# Nanobody variants against a helix-and-loop surface of a nitrilase-family protein

The surface covered by this nanobody consisted of helices and neighbouring loops, where aliphatic and aromatic side chains lay among acidic residues, serines and a lysine. It belonged to a protein annotated as nitrilase/cyanide hydratase and apolipoprotein N-acyltransferase, of which the sequence may be one domain. Every structure and binding outcome described here was predicted by computer, and none was measured.

Target sequence: MKQSERVEQLLNLIQENPGLRICPMVDSEVVADDCYGWWVASWGEAKVEEIWNDDERVYIRSEDEDGLIEVLFDNDDDLTEEEAEKIVSSYEWEKVIAVRIHP

Starting nanobody: DVQLVESGGGLVQAGGSLRLSCAASGFLEYLILMYWGRQAPGKGREWVSGIIVYNGTTYYASSVKGRFTISRDNAKNTLYLQMNNLKPEDTALYYCATYKLIAKNSPVVHRYWGQGTQVTVSS

Predicted complex (target, then binder):
Amino acid sequence: MKQSERVEQLLNLIQENPGLRICPMVDSEVVADDCYGWWVASWGEAKVEEIWNDDERVYIRSEDEDGLIEVLFDNDDDLTEEEAEKIVSSYEWEKVIAVRIHP
Amino acid sequence: DVQLVESGGGLVQAGGSLRLSCAASGFLEYLILMYWGRQAPGKGREWVSGIIVYNGTTYYASSVKGRFTISRDNAKNTLYLQMNNLKPEDTALYYCATYKLIAKNSPVVHRYWGQGTQVTVSS
Repeated sequence: MKQSERVEQLLNLIQENPGLRICPMVDSEVVADDCYGWWVASWGEAKVEEIWNDDERVYIRSEDEDGLIEVLFDNDDDLTEEEAEKIVSSYEWEKVIAVRIHP
Repeated sequence: DVQLVESGGGLVQAGGSLRLSCAASGFLEYLILMYWGRQAPGKGREWVSGIIVYNGTTYYASSVKGRFTISRDNAKNTLYLQMNNLKPEDTALYYCATYKLIAKNSPVVHRYWGQGTQVTVSS
């Protein structure tokens, strides 16, 4: 997809969701080394996502929900899938316009 | 530790009402979900109703929706369950429970339970 189409996609998302924070999500491979202060990267897909942070990483609900559920089962053998889903839904998810930034 | 103490159970005629209370005390940081469960004799535990702490979203089991109302007193850390139009099949030990994160930004949770309060609905 050309960059102009990706920018148009983002503009449409902003117009449809004017109150959402725009969240750039930079692929760890963008920074090749520490020789430069700035690195040029590619404009990626924009999409509305729910995100939640801990001290170590960001979680994206559409991608990480099953992994978060697995963590719960590792810690409590008595949980049902329905209970685990309710617990994960209780995290403070923030709805954002996520913009991927690729090498 | 979190300690949960339920009250308000008792014997009531079918069609009647009861209001259960659950007082939470101890280390109450990072609570994310509070809920009521019940266990009838010879049956497994059943999820009844819950409330998400940070935004107040409520959930109800289909068997109680429209008859039971969950609420929370923000100042007292007290969870309530208003039970209306009670039926004999609502007879159970009702318990309060909570999940909390082990730290502010952790995907690991602990679960805490109260001892329960008996609700008996006679026909």

Residues are numbered sequentially along each chain, not by an antibody scheme. In the starting model, all three CDR loops met the target between Lys86 and Glu92, and CDR3 also reached target Trp52, Asp54, Leu72, Asp76 and Leu79. Each mutant was made from the best design so far, the incumbent, and compared with it. All replacements were in the binder.

## 1. Tyr99→Phe

Tyr99→Phe in CDR3 ranked higher than the start and became the incumbent. Both rings packed against target Leu79 and Ile87, and binder Trp47 gained a hydrogen bond to target Glu83. Those two aliphatic neighbours probably suited a ring without a hydroxyl, which is costly to bury unpaired.

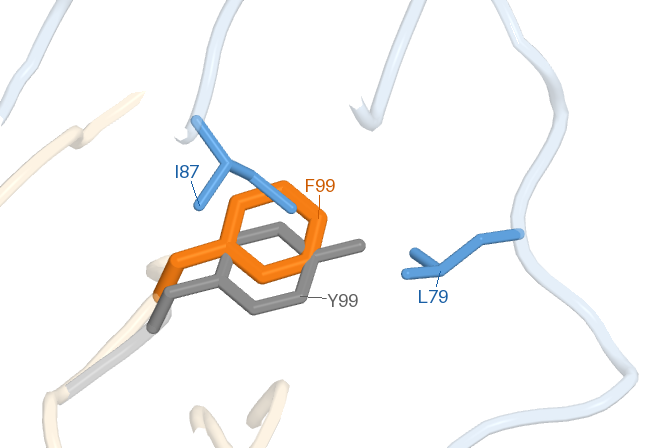
Tyr99→Phe beside target Leu79 and Ile87, with the old side chain gray, the new one orange and target residues blue. Here and below, any dashes link polar atoms that lie close in one sampled model; the text counts only contacts that most of the models share.

## 2. Leu33→Val/Arg111→Asn

Leu33→Val/Arg111→Asn was predicted to be strongly deleterious and was dropped. In the incumbent, CDR1 Leu33 rested against target Lys86, and CDR3 Arg111 formed a salt bridge with target Glu83. The mutant could not be placed reliably on the target. Losing the charge was a plausible cause, but neither replacement was tested alone.

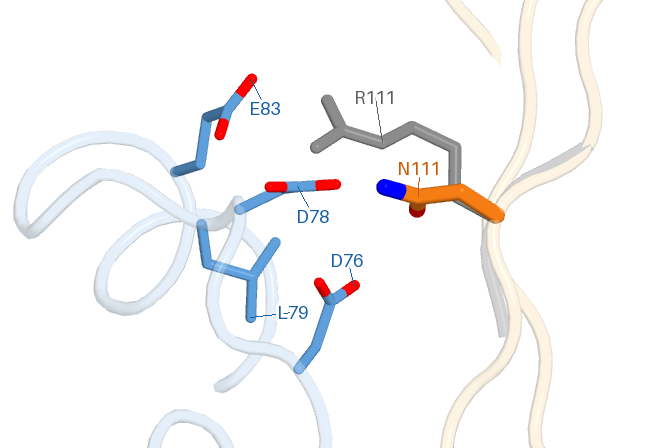
Arg111→Asn, overlaid on the incumbent's pose, near target Asp76, Asp78, Leu79 and Glu83.

## 3. Val108→Gln

Val108→Gln was predicted to be neutral and was not kept. This CDR3 valine only grazed target Val71 and Asn75. Glutamine also brushed target Leu72 and Tyr91, apparently too lightly to matter.

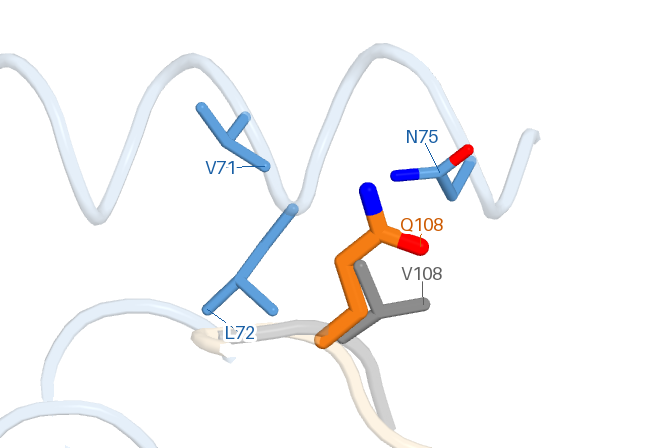
Val108→Gln near target Val71, Leu72 and Asn75.

## 4. Tyr54→Phe/Tyr59→Phe

The CDR2 pair Tyr54→Phe/Tyr59→Phe ranked level with the incumbent, which stayed. Binder position 54 kept its contact with target Glu92 and added Tyr91, while binder position 59 went from skimming target Ser89 to lying against Lys86. Neither hydroxyl appeared essential.

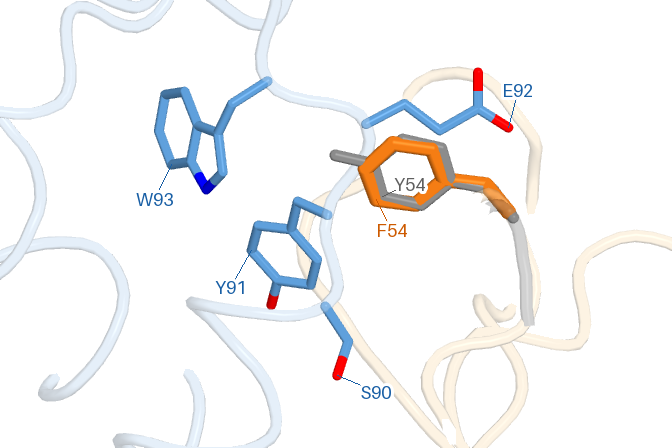
Tyr54→Phe beside target Ser90, Tyr91, Glu92 and Trp93.

## 5. Ile52→Leu

Ile52→Leu in CDR2 scored far below the incumbent. Isoleucine had sat against target Ser90, whereas leucine yielded no dependable model of the complex. Since the two are isomers, shape was the likely issue: isoleucine branches at the β-carbon, next to the backbone, and leucine one carbon farther out.

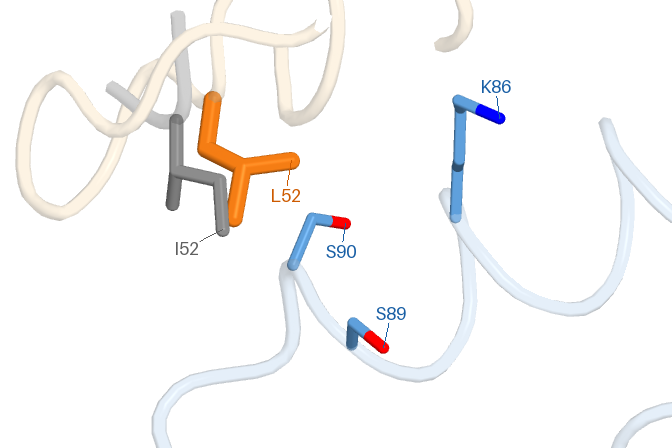
Ile52→Leu near target Lys86, Ser89 and Ser90.

## 6. Leu31→Val/Tyr59→Asp

Leu31→Val/Tyr59→Asp was expected to help, and both replacements were carried forward. Where binder Tyr59 had hardly reached target Ser89, Asp59 formed a salt bridge with target Lys86, although binder Trp47 lost its hydrogen bond to target Glu83. CDR1 position 31 had no stable contact before or after. The new charge pair was the likelier explanation, but its contribution was not isolated.

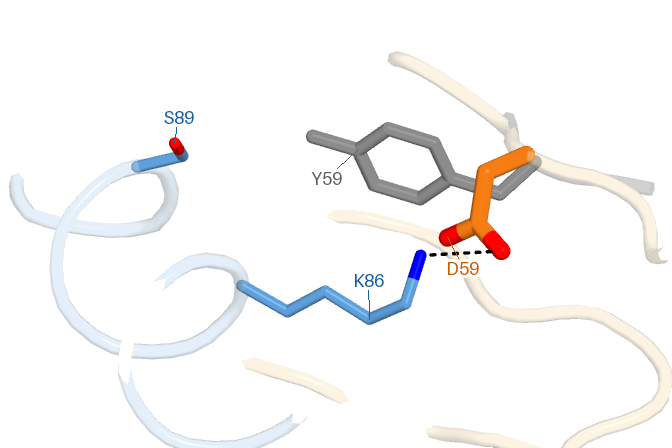
Tyr59→Asp near target Lys86 and Ser89.

## 7. Leu33→Gln/Lys104→Asn

Leu33→Gln/Lys104→Asn left the ranking essentially unchanged and was set aside. Binder Leu33 had packed against target Lys86, Ile87 and Ser90; glutamine instead hydrogen-bonded to Ser90 and the Lys86 backbone. CDR3 position 104 had no lasting contact in either form. Elsewhere, binder Arg45 gained a salt bridge to target Asp78 while binder Arg111 lost its bridge to target Glu83, so gains and losses may have cancelled.

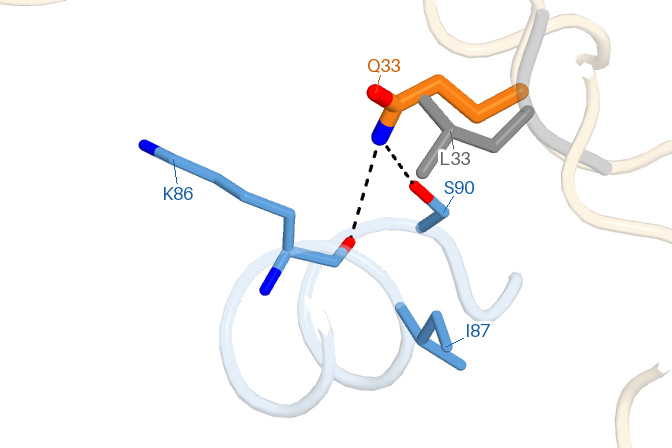
Leu33→Gln beside target Lys86, Ile87 and Ser90.

## 8. Lys104→Arg

Lys104→Arg was predicted to be neutral, so lysine stayed. Neither side chain engaged the target consistently, and the positive charge was conserved.

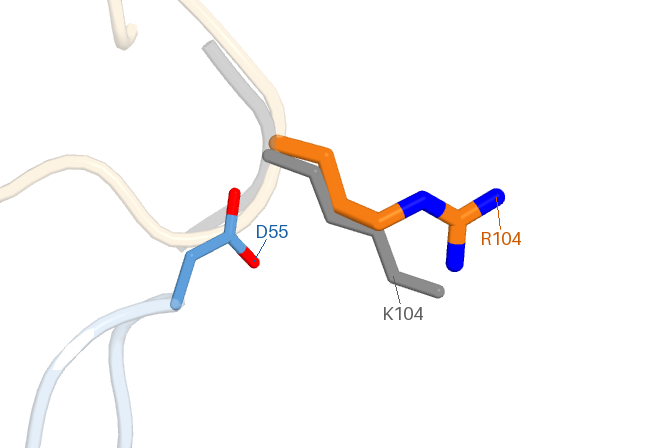
Lys104→Arg, shown with target Asp55.

## 9. Val108→Leu

Val108→Leu scored above the incumbent and took its place. Both residues packed against target Asn75, so the local contact did not explain the gain. Nearby in CDR3, Lys104 acquired a salt bridge to target Asp55, and Asn105 left target Asp54 to make a backbone hydrogen bond to Asn53 and another hydrogen bond to Glu56. The larger side chain may have settled CDR3 more favorably against this acidic target loop.

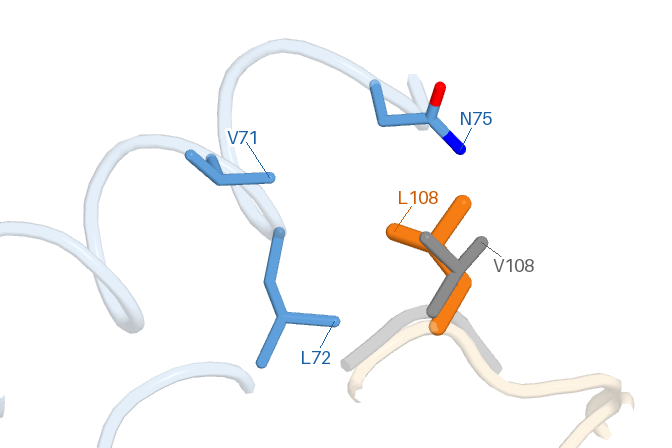
Val108→Leu near target Val71, Leu72 and Asn75.

## 10. Ile52→Thr/Tyr54→Arg

Ile52→Thr/Tyr54→Arg ranked lower and was not adopted. Threonine preserved the contact with target Ser90. Arginine stayed against target Glu92 and hydrogen-bonded to the Trp93 backbone, but lacked tyrosine's contact with target Tyr91. Binder Leu33 also parted from target Ser90. The lost aromatic contact was a possible cause, though this mutant alone could not separate the replacements.

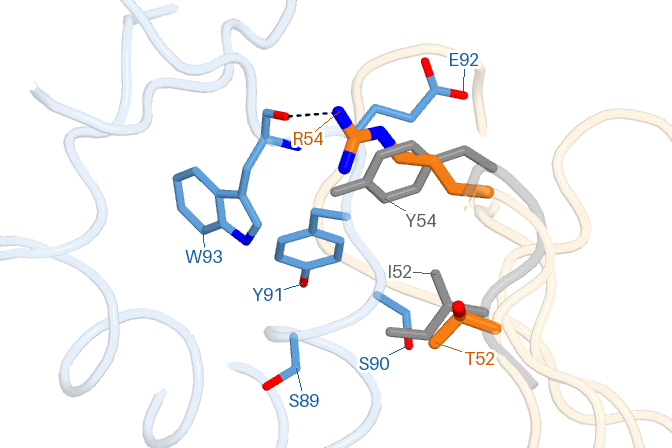
Ile52→Thr/Tyr54→Arg along target residues Ser89 to Trp93.

## 11. Val109→Leu

Val109→Leu in CDR3 was expected to hurt badly, and valine was retained. Leucine kept the contact with target Ile87 and added Leu72. However, binder Tyr54 lost target Tyr91, and CDR3 lost its salt bridge to target Asp55 and backbone hydrogen bond to Asn53. The extra bulk seemed to shift the binder, so that one residue touched more while the wider interface suffered.

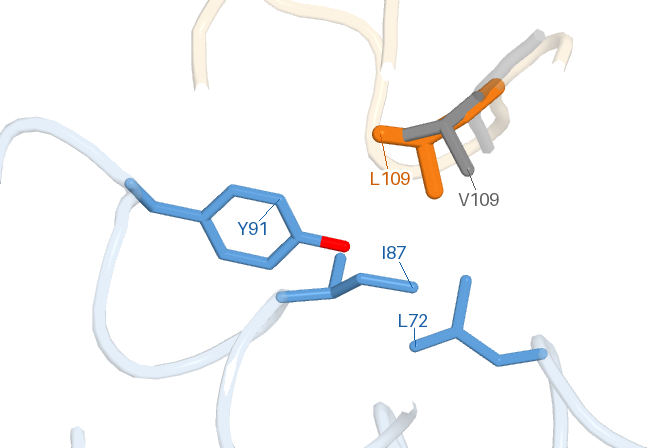
Val109→Leu among target Leu72, Ile87 and Tyr91.

## 12. Tyr54→Pro/Arg111→Gly

With Tyr54→Pro/Arg111→Gly, the design ranked far lower than the incumbent. Proline kept target Glu92 but not Tyr91. Glycine gave up both arginine's salt bridge to target Glu83 and its hydrogen bond to the Asp78 backbone, and CDR3 links to target Asn53 and Asp55 also went. Either replacement could have been responsible, particularly as proline restricts a loop's backbone and glycine loosens it.

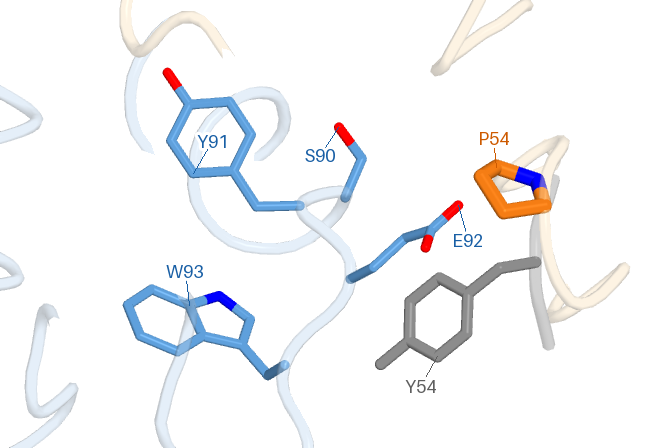
Tyr54→Pro beside target Ser90, Tyr91, Glu92 and Trp93.

## 13. Tyr35→Asn/Ile52→Trp

Tyr35→Asn/Ile52→Trp scored far below the incumbent and was discarded. CDR1 Tyr35 had made glancing contact with target Glu83, and binder Ile52 had rested on target Ser90. No trustworthy bound arrangement emerged for the mutant. Crowding by tryptophan would agree with the Ile52→Leu result, but removing the Tyr35 ring may also have mattered.

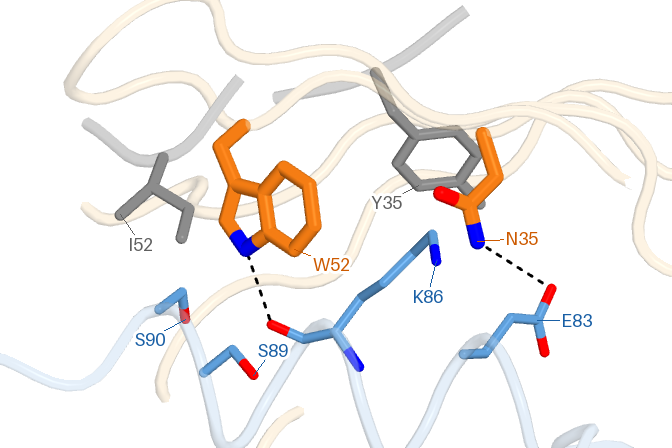
Tyr35→Asn/Ile52→Trp near target Glu83, Lys86, Ser89 and Ser90.

## 14. Leu101→Tyr/Pro107→Trp

The CDR3 pair Leu101→Tyr/Pro107→Trp was predicted to be highly deleterious and was rejected. Position 101 still met target Tyr91. Proline had nestled against target Trp52, Leu68 and Tyr91, with a backbone hydrogen bond to Tyr91, whereas tryptophan lay only against target Val71. This suggested a niche suited to a compact ring, although the tyrosine could have shared the blame.

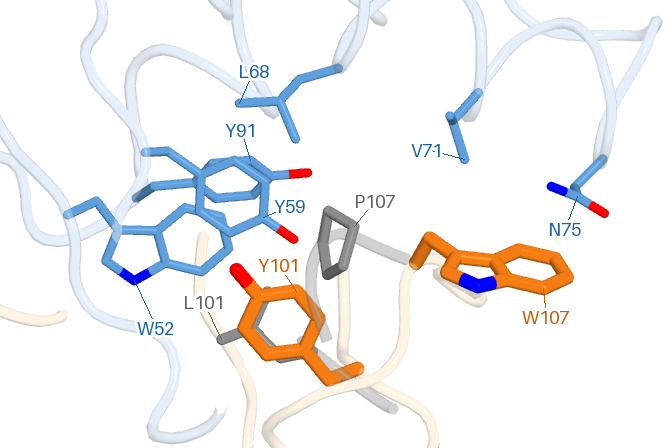
Leu101→Tyr/Pro107→Trp with target residues including Trp52, Leu68, Val71 and Tyr91.

## 15. Ile52→Thr

On its own, Ile52→Thr ranked alongside the incumbent and was not kept. Threonine packed against target Ser90 as isoleucine had, and also hydrogen-bonded to it. Both residues are β-branched, supporting the idea that shape mattered more here than hydrophobicity. The result also pointed to Tyr54→Arg as the main liability in mutant 10.

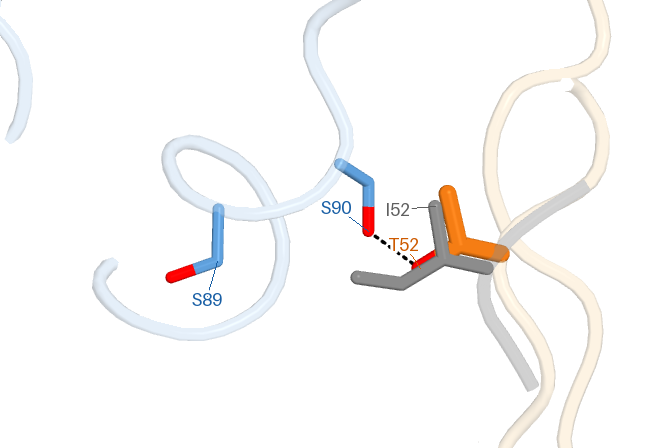
Ile52→Thr beside target Ser89 and Ser90.

## 16. Asp59→Glu/Leu101→Phe

Asp59→Glu/Leu101→Phe was expected to hurt, so the incumbent stood. Glutamate maintained the salt bridge to target Lys86, and phenylalanine touched target Trp52 as well as Tyr91. Yet binder Ile32, Tyr54 and Lys104 lost their respective contacts with target Ser90, Tyr91 and Asp55, perhaps because the larger ring displaced the surrounding loops.

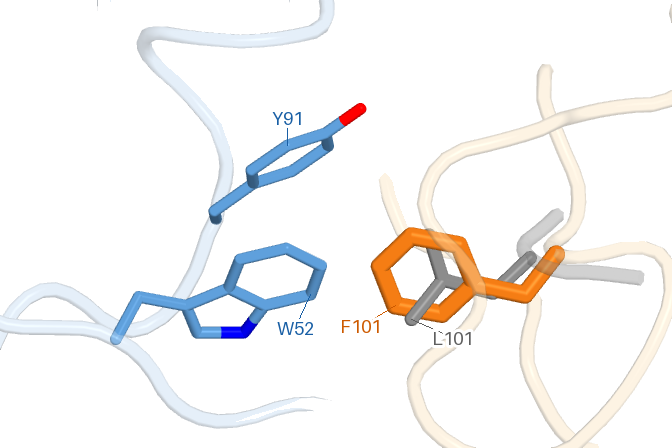
Leu101→Phe near target Trp52 and Tyr91.

## 17. Ile32→His

Ile32→His in CDR1 ranked much lower and was dropped. Isoleucine had covered target Ser90 and Tyr91; histidine packed against and hydrogen-bonded to Ser90 but left Tyr91. Binder Tyr54 and Leu101 lost that ring too. The new polar bonds apparently could not make up for the disrupted hydrophobic cluster.

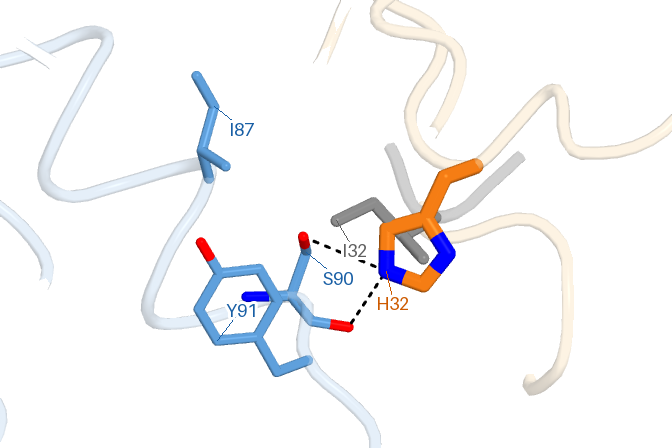
Ile32→His beside target Ile87, Ser90 and Tyr91.

## 18. Asp59→Glu

Asp59→Glu alone was predicted to be neutral, and aspartate remained. Either acid formed the salt bridge with target Lys86, so the extra length seemed tolerable. This implicated Leu101→Phe in the decline of mutant 16.

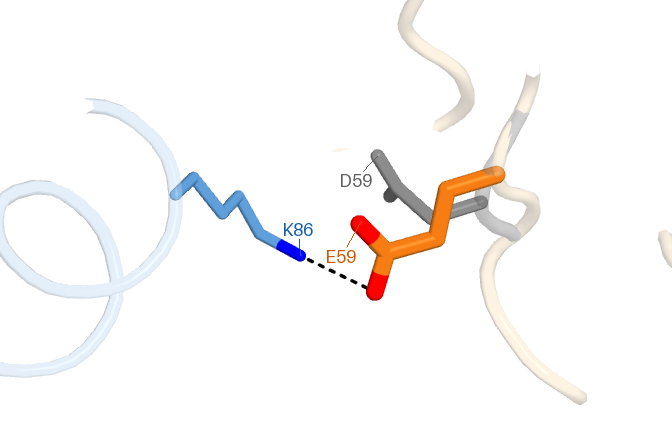
Asp59→Glu beside target Lys86.

## 19. Leu33→Tyr

Leu33→Tyr scored about even with the incumbent and was not adopted. Tyrosine lay against target Lys86 and Ser90, just as leucine had. Binder Asp59 lost its salt bridge to target Lys86, possibly offset by new hydrogen bonds from binder Asn105 to target Asn53 and Asp55.

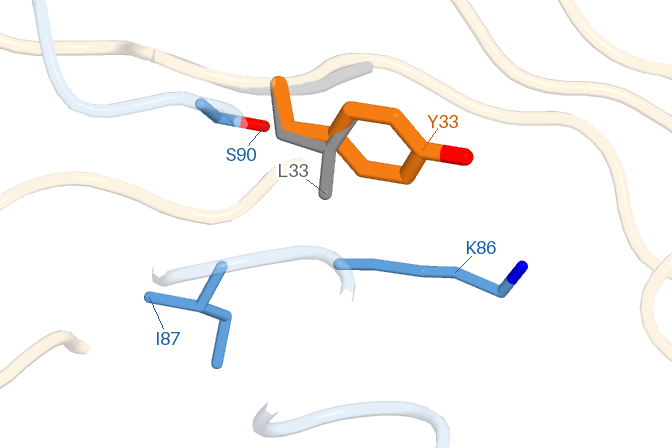
Leu33→Tyr near target Lys86, Ile87 and Ser90.

## The final design

Mutant 9 was the best overall, carrying Leu31→Val/Tyr59→Asp/Tyr99→Phe/Val108→Leu. It ranked far higher than the start, and its interface was predicted with confidence.

Final sequence: DVQLVESGGGLVQAGGSLRLSCAASGFLEYVILMYWGRQAPGKGREWVSGIIVYNGTTDYASSVKGRFTISRDNAKNTLYLQMNNLKPEDTALYYCATFKLIAKNSPLVHRYWGQGTQVTVSS

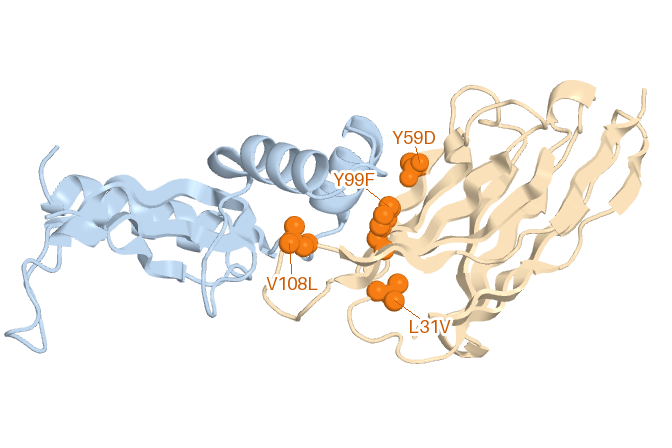
The whole final complex, with the target pale blue, the binder pale orange and side chains that differ from the start as orange spheres.

## What this target wants from a binder

The predictions favored a closely fitted hydrophobic cluster around target Tyr91, built from binder Ile32, Leu101, Pro107 and an aromatic ring at 54. Beside it, they favored binder Phe99 against target Leu79 and Ile87, binder Val109 against target Ile87, and binder Leu108 against target Asn75. Binder position 52, facing target Ser90, did best with a β-branched residue, isoleucine or threonine.

Around this core, the preferred model paired charges: binder Asp59 with target Lys86, binder Lys104 with target Asp55, and binder Arg111 with target Glu83. Binder Asn105 added hydrogen bonds to the acidic loop. Glutamate served equally at binder position 59. Individual bridges were less certain requirements, since those to Lys86 and Glu83 each disappeared in a neutral mutant, and Arg111 was only replaced alongside another residue. Binder position 33 was comparatively permissive, accepting glutamine or tyrosine.

The predictions argued against leucine at binder positions 52 and 109 and histidine at 32. Less directly, they disfavored aromatic rings at 101, tryptophan at 52 or 107, arginine or proline at 54, and removal of Arg111. An added local contact did not pay off when it came at the expense of packing around target Tyr91.